The target is holo-[acyl-carrier-protein] synthase from Leptospira biflexa serovar Patoc.

Target sequence: MLSVGNDIVENERIRELLQKHGDRFLKRVFTDDEVEYCHKHKDPVPFLAGRFACKEAVIKALNLEPGQVADMREIELAGTNFGKKTLVIHGKTEKFFREKGFTGSSVSISHADHYSTAVVVFFKEPK

Starting minibinder sequence: MSLREQAKKIMKAVYEQMKRHGLKDITKEDLLQELLVYADNGPVKDAFTGTAEEFKKLTEKILAEGGFKEIQ

This is the structural model for those sequences.
């Protein structure tokens, strides 16, 4: 069985949130490692937008019950030795993932001039 | 689950997130501001089956009725 989450984010929406709320927006949504990585780029906004889209896609794929709120800081992309990014879910959000019976995930992110998008697939392995 | 019950559950969850993020001495005004920022975005939008405006009004009403004590 599969669950799919998808999200599309306007890069300018992220820029507006950053301009309006500054560090509070960053700390609310992103881990310190994510912020540091994104700010290594000349323009961090598309990279922040991609991660924001990823977090939104994860939340959609979790298919949570009304009133259940995922912590966006608990959903992150982590690097590997070869620059590969993997989806890592922590804390209470990871508990939601396991309670739904999911055992694995896959993620893809794309950037365009004005938009960033993410697709997430959660799956339950056959018994 | 009623919209009011959903709102209370969301408010408690957001309060606990603020604590996990290192915020201390959180006032009801701090919580309200956090909830209003989230009302049109991300986790709150996905967690509430009503409109963003309904959420904002319910949140304000619950806090005005002393609901912050119950959340703590």
């Amino acid at each position: 069985m599969l669950s799919v989450g998808n999200d599309i984010v306007e890069n300018e929406r992220i820029r507006e949130l950053l301009q309006k709320h500054g560090d509070r927006f960053l700390k609310r949504v992103f881990t310190d490692d994510e912020v540091e990585y994104c700010h290594k780029h000349k323009d961090p906004v598309p990279f922040l937008a991609g991660r924001f889209a990823c977090k939104e896609a994860v939340i959609k794929a979790l298919n949570l019950e009304p009133g259940q709120v995922a912590d966006m800081r608990e959903i992150e992309l982590a690097g590997t030795n070869f620059g590969k990014k993997t989806l890592v879910i922590h804390g209470k959000t990871e508990k939601f993932f396991r309670e739904k019976g999911f055992t694995g995930s896959s993620v893809s992110i794309s950037h365009a001039d004005h938009y960033s998008t993410a697709v997430v697939v959660f799956f339950k392995e056959p018994k | 689950m009623s919209l009011r019950e959903q709102a209370k559950k969301i408010m408690k969850a957001v309060y606990e997130q603020m604590k996990r993020h290192g915020l201390k001495d959180i006032t009801k005004e701090d919580l309200l501001q956090e909830l209003l920022v989230y009302a049109d975005n991300g986790p709150v939008k996905d967690a509430f089956t009503g409109t963003a405006e309904e959420f904002k009004k319910l949140t304000e009403k619950i806090l005005a009725e002393g609901g912050f004590k119950e959340i703590q």

All structures, and the effect of every mutation, are inferred from computed predictions rather than measured.

## V37E

Adding V37E to the binder should make binding much weaker. In the starting design, V37 on binder helix 2 rests against target H21 and R28; with glutamate there, the binder cannot be placed reliably. The spot probably needs a nonpolar side chain, despite the positive charge nearby. The starting sequence remains the working design.

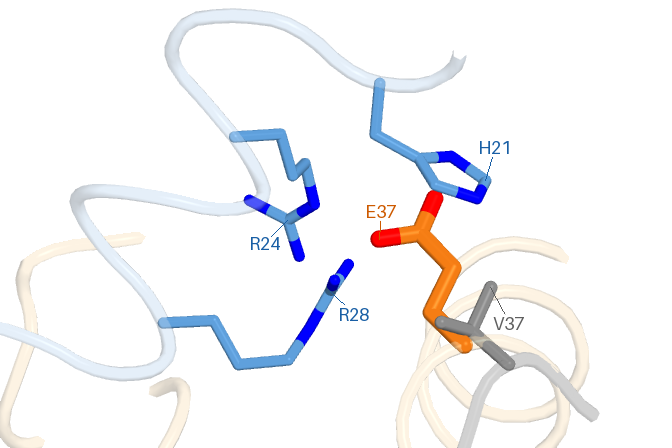
V37E laid onto the earlier design's pose, with the old side chain in gray, the new one in orange and target H21, R24 and R28 in blue. Only one of the repeated predictions is pictured each time, with dashes for its possible hydrogen bonds; the text goes by what most predictions agree on, which may be fewer bonds.

## E34V

The E34V variant is predicted to bind far less strongly than the working design. E34, on binder helix 2, forms salt bridges with R24 and R28, which lie one turn apart on a target helix. Valine can make neither, which may be why the variant has no dependable pose.

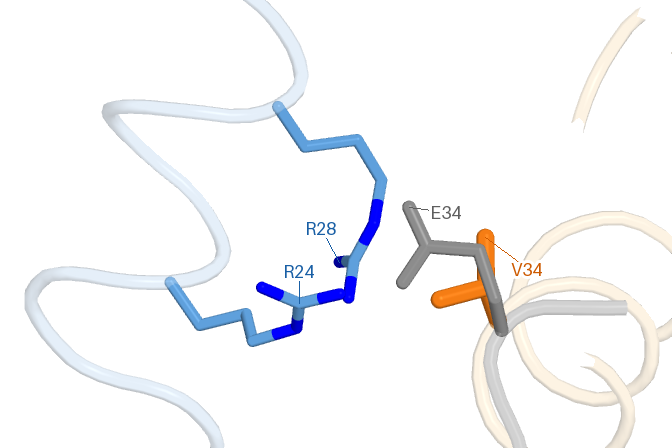
E34V overlaid on the earlier design's pose, beside target R24 and R28.

## E34Q

E34Q vs. the working design in predicted binding: a large advantage to the working design. Glutamine keeps nearly the shape of glutamate and can still hydrogen bond, yet the binder's placement is again uncertain. This suggests that target R24 and R28 need the negative charge itself.

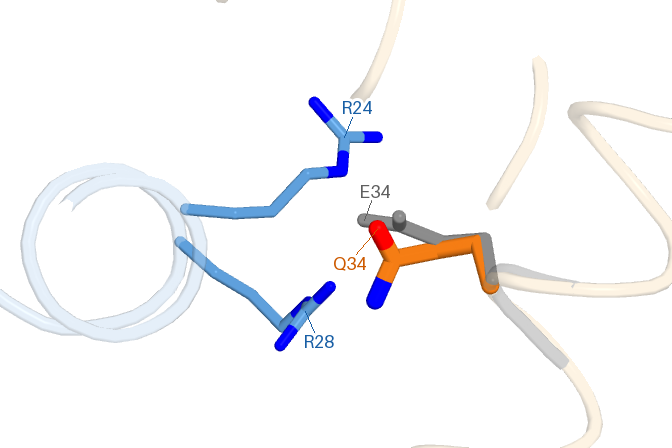
E34Q superimposed on the earlier design's pose, with target R24 and R28.

## D46H

Our model suggests that D46H greatly enhances recognition of the target. D46, on binder helix 3, touches target I59 but sits near the like charge of E56. Histidine hydrogen bonds to E56 and lies against both I59 and K60. Elsewhere, binder V14 meets target R28 and binder N41 meets target F52. In this background, trading a repulsion for a hydrogen bond plausibly helps the whole binder settle. D46H enters the working design.

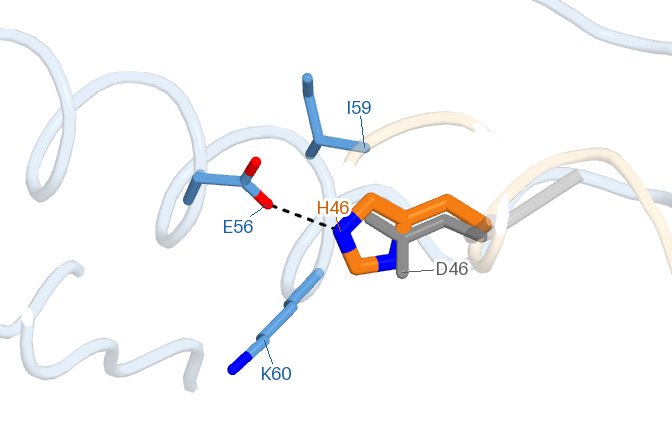
D46H with target E56, I59 and K60.

## Q17D, L36E and H46D

Adding Q17D, L36E and H46D together is expected to make binding tighter. On binder helix 1, Q17 hydrogen bonds to target R28 and touches D71; aspartate instead forms salt bridges with R28 and K92, although it lies near the negative D71. Binder position 36 only grazes target H21 with either side chain. Restoring binder D46 gives up the hydrogen bond to target E56 and the contact with K60.

Nearby contacts also shift, with binder Q33 gaining a hydrogen bond to target R24 and binder Y38 leaving target R28. The new salt bridges are a likely source of the gain, but this variant cannot separate the mutations. All three are carried forward.

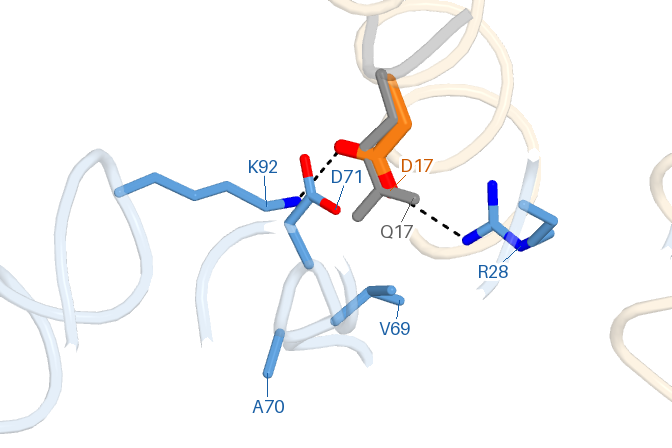
Q17D among target R28, V69, A70, D71 and K92.

## D17N

Assessed for binding to the target, the D17N variant is predicted to fall far below the working design. Asparagine is about the size of aspartate but cannot form its salt bridges with target R28 and K92, and no trustworthy pose emerges. Charge appears to be what matters at binder position 17, so aspartate stays.

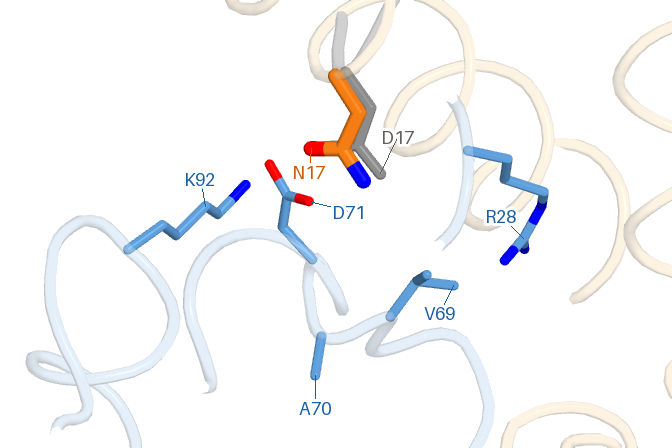
D17N with target R28, V69, A70, D71 and K92.

## R20E

R20E vs. the working design in modelled binding: the working design leads by a wide margin. R20, on binder helix 1, forms a salt bridge with target D71 and lies against K92 despite their shared charge. Glutamate loses both contacts and sits near the negative target E74, while binder H21 stops packing against D71. The reversal seems to turn attraction to this acidic patch into repulsion.

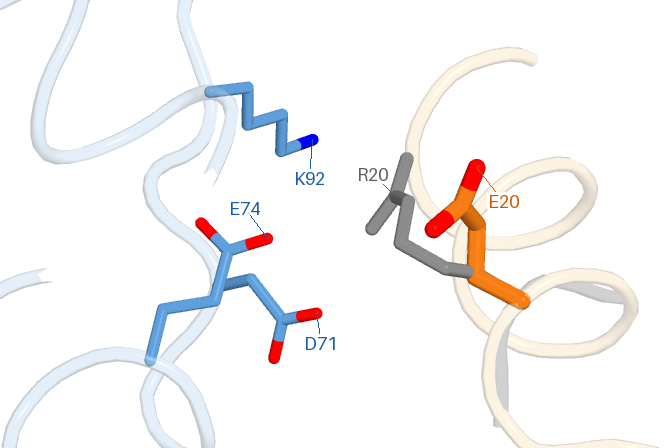
R20E beside target D71, E74 and K92.

## N41Y, G42E and A47M

Our model suggests that combining N41Y, G42E and A47M severely hinders recognition of the target. N41, on binder helix 2, touches target F52, whereas tyrosine also reaches F25, V29 and M72 and hydrogen bonds to R28. On binder helix 3, M47 keeps alanine's backbone hydrogen bond to target G67 and adds contacts with I59 and L64.

In the loop between them, binder G42 makes a backbone hydrogen bond to target E56. Glutamate loses that bond and brings negative charge close to target D7 and E56. This may outweigh the added packing, though no mutation is tested alone. None is kept.

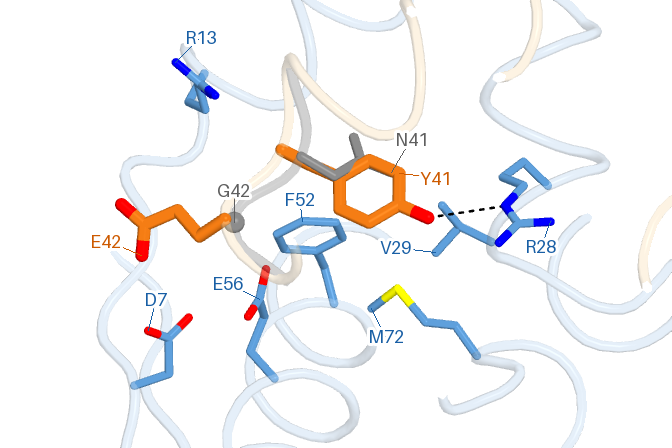
N41Y and G42E with target D7, R13, R28, V29, F52, E56 and M72.

## L23E

Adding L23E to the binder is predicted to tighten binding. L23, in the loop after binder helix 1, has no consistent contact with the target. Glutamate forms a salt bridge with target R24, and binder E34 now packs against that arginine too. An additional acid probably reinforces the hold on this basic patch. L23E joins the working design.

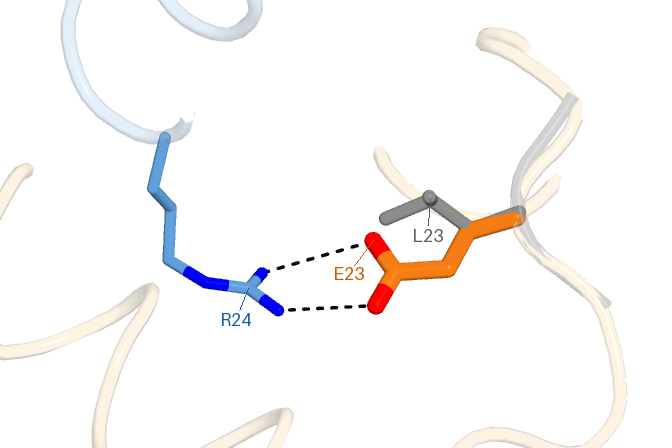
L23E next to target R24.

## D46H in the new background

When D46H is assessed again, the variant is predicted to bind about as strongly as the working design. Histidine once more adds a hydrogen bond to target E56 and a contact with K60, but binder P43 loses touch with target I59. Its earlier benefit seems to depend on context, perhaps mattering less once binder D17 and E23 provide anchors elsewhere. D46 stays.

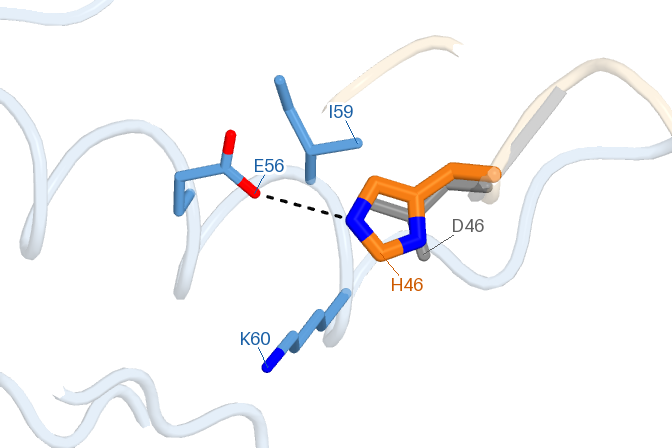
D46H beside target E56, I59 and K60.

## Y38F

Y38F vs. the working design in predicted binding: roughly a tie. Either ring on binder helix 2 rests against V69 in a target loop, so the tyrosine hydroxyl appears to contribute little. The working design keeps Y38.

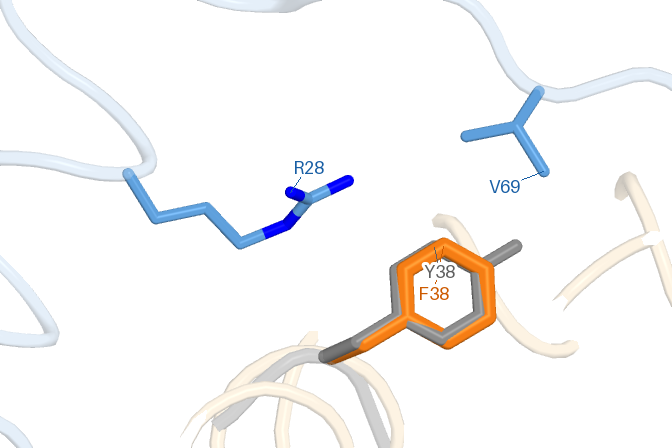
Y38F with target R28 and V69.

## A47S

Our model suggests that A47S has little effect on recognition of the target. Serine preserves the backbone hydrogen bond between binder position 47 and target G67, and adds a bond to the backbone of target Q68. That bond may only repay the cost of taking the hydroxyl out of water. Alanine is retained.

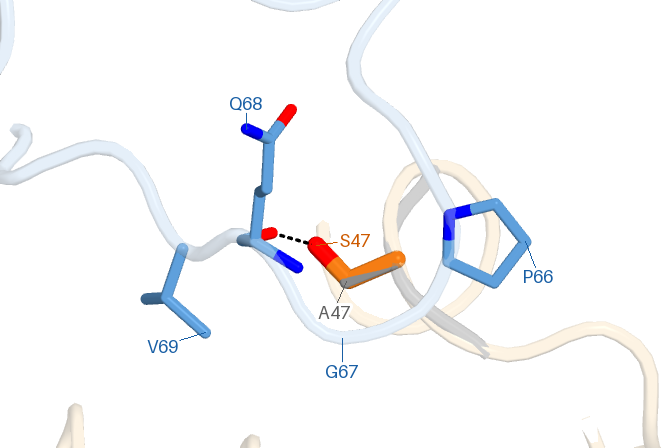
A47S alongside target P66, G67, Q68 and V69.

## K9R

Adding K9R to the binder should leave predicted binding about the same. Lysine and arginine, both long and positive, lie against target G67 from binder helix 1. Arginine finds no new partner and is not adopted.

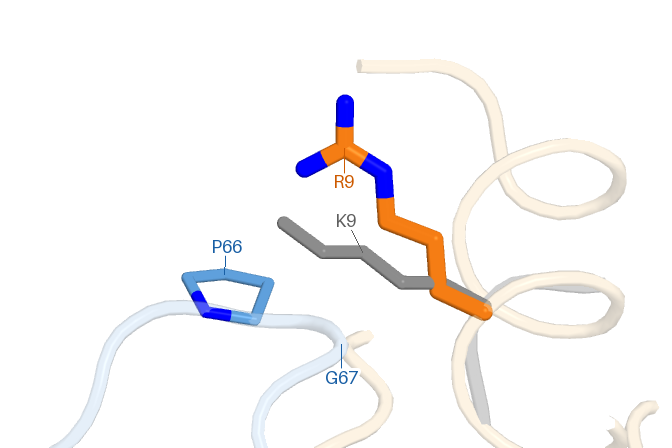
K9R near target P66 and G67.

## E34A

The E34A variant is computed to bind much less strongly than the working design. Alanine still touches target R28 but loses the salt bridges to R24 and R28. Binder E23 switches from R24 to R28, while binder V14 and D17 lose their contacts with R28. New salt bridges, from binder E36 to target K20 and binder D40 to target R13, apparently fail to compensate. E34 seems to organize the network around both arginines.

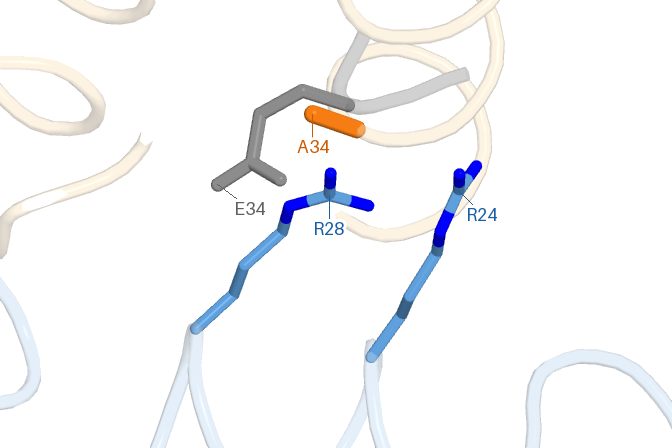
E34A facing target R24 and R28.

## E34D, N41Y and P43Y

E34D, N41Y and P43Y together vs. the working design in predicted binding: advantage to the working design. Binder D34 keeps the salt bridges to target R24 and R28, but the shorter side chain no longer packs against R28. Binder Y41 adds target L17, V29 and M72 to asparagine's contacts with F25 and F52. On binder helix 3, P43 sits against target E56, I59 and M72, of which tyrosine keeps only E56.

The retained charge may explain why the drop is milder than with neutral residues at position 34, but the loss cannot be assigned to one mutation. All three are set aside.

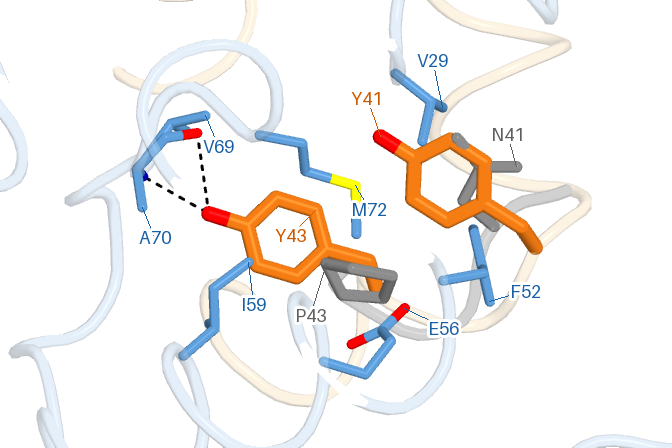
N41Y and P43Y among target V29, F52, E56, I59, V69, A70 and M72.

## E34Y

Our model suggests that E34Y strongly hinders recognition of the target. Tyrosine lies against target R28 but replaces neither salt bridge. Much as with alanine, binder E23 pairs with R28 while binder V14 and D17 lose it, and binder Q33 also stops packing against target R24. Bulk appears to be no substitute for charge.

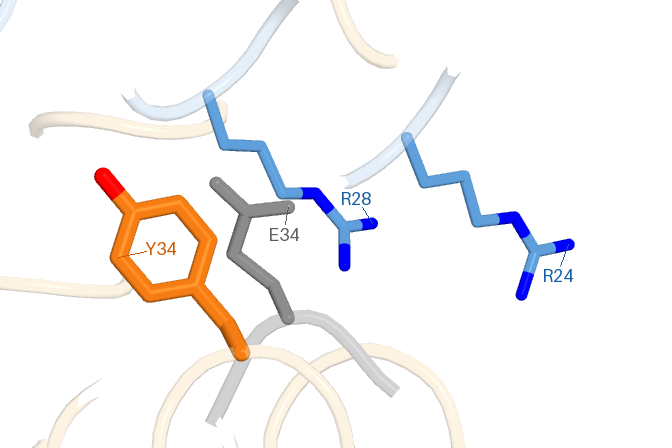
E34Y with target R24 and R28.

## P43E

Adding P43E to the binder is expected to make binding tighter. Glutamate gives up proline's packing against target E56 and I59, keeps the contact with M72 and forms a salt bridge with R28. Binder N41 also gains a contact with target L17. Unlike tyrosine at position 43, glutamate offers R28 another charged partner, which probably outweighs the lost packing. P43E is carried forward.

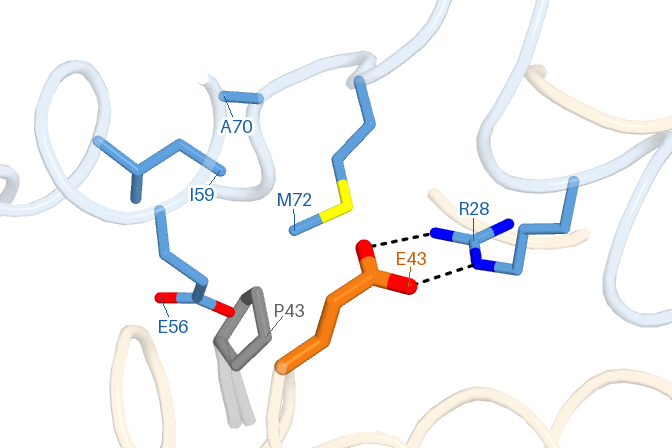
P43E with target R28, E56, I59, A70 and M72.

## A13I

The A13I variant is predicted to bind less strongly than the working design. Both side chains touch target V69, but with isoleucine, binder Q6 loses target P66 and binder K9 and I10 lose target G67. The larger, branched residue probably props helix 1 away from the target loop. Alanine stays.

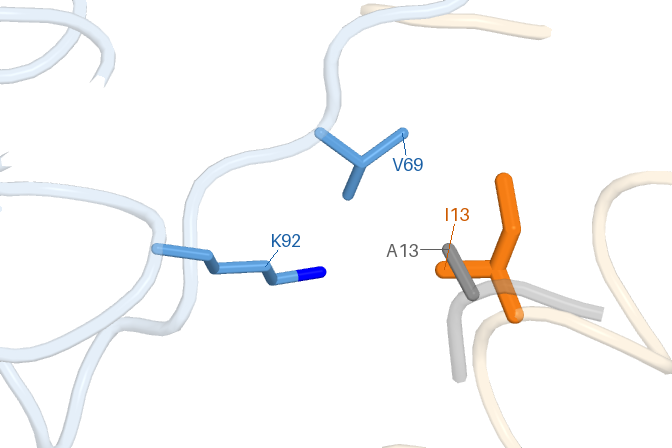
A13I beside target V69 and K92.

## The resulting design

The best design overall carries Q17D, L23E, L36E and P43E. It is predicted to bind far more strongly than the starting design, and its interface is modelled with confidence.

Final sequence: MSLREQAKKIMKAVYEDMKRHGEKDITKEDLLQELEVYADNGEVKDAFTGTAEEFKKLTEKILAEGGFKEIQ

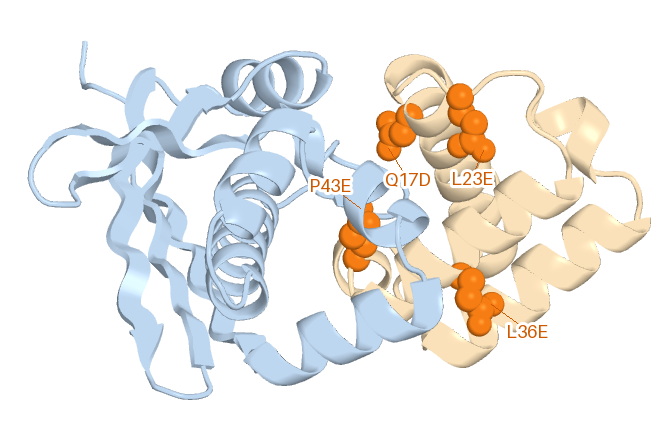
The whole final complex, with the target in pale blue, the binder in pale orange and the side chains that differ from the start as orange spheres.

## What this target wants from a binder

Above all, the predictions favor acidic side chains around target R24, R28 and K92. Binder E34 bridges both arginines and binder D17 links R28 to K92; even the closest neutral replacement is very costly at either position. Glutamates at binder positions 23 and 43 extend this network. The charge preference is local, since binder position 20, facing target D71 and E74, favors arginine over glutamate.

Among the packing positions, the predictions favor nonpolar valine at binder position 37, against target H21, R24, F25 and R28, and small alanine at position 13, against target V69. Conservative mutations at binder positions 9, 38 and 47 make little difference, and histidine at 46 helps only in the starting background.

The changes to avoid in the binder are removing the charge at 17 or 34, placing glutamate at 20 or 37, and adding bulk at 13. With less certainty, because they appear only in combinations, the predictions also discourage replacing G42 with an acid near target D7 and E56, and relying on extra packing from tyrosine at 41.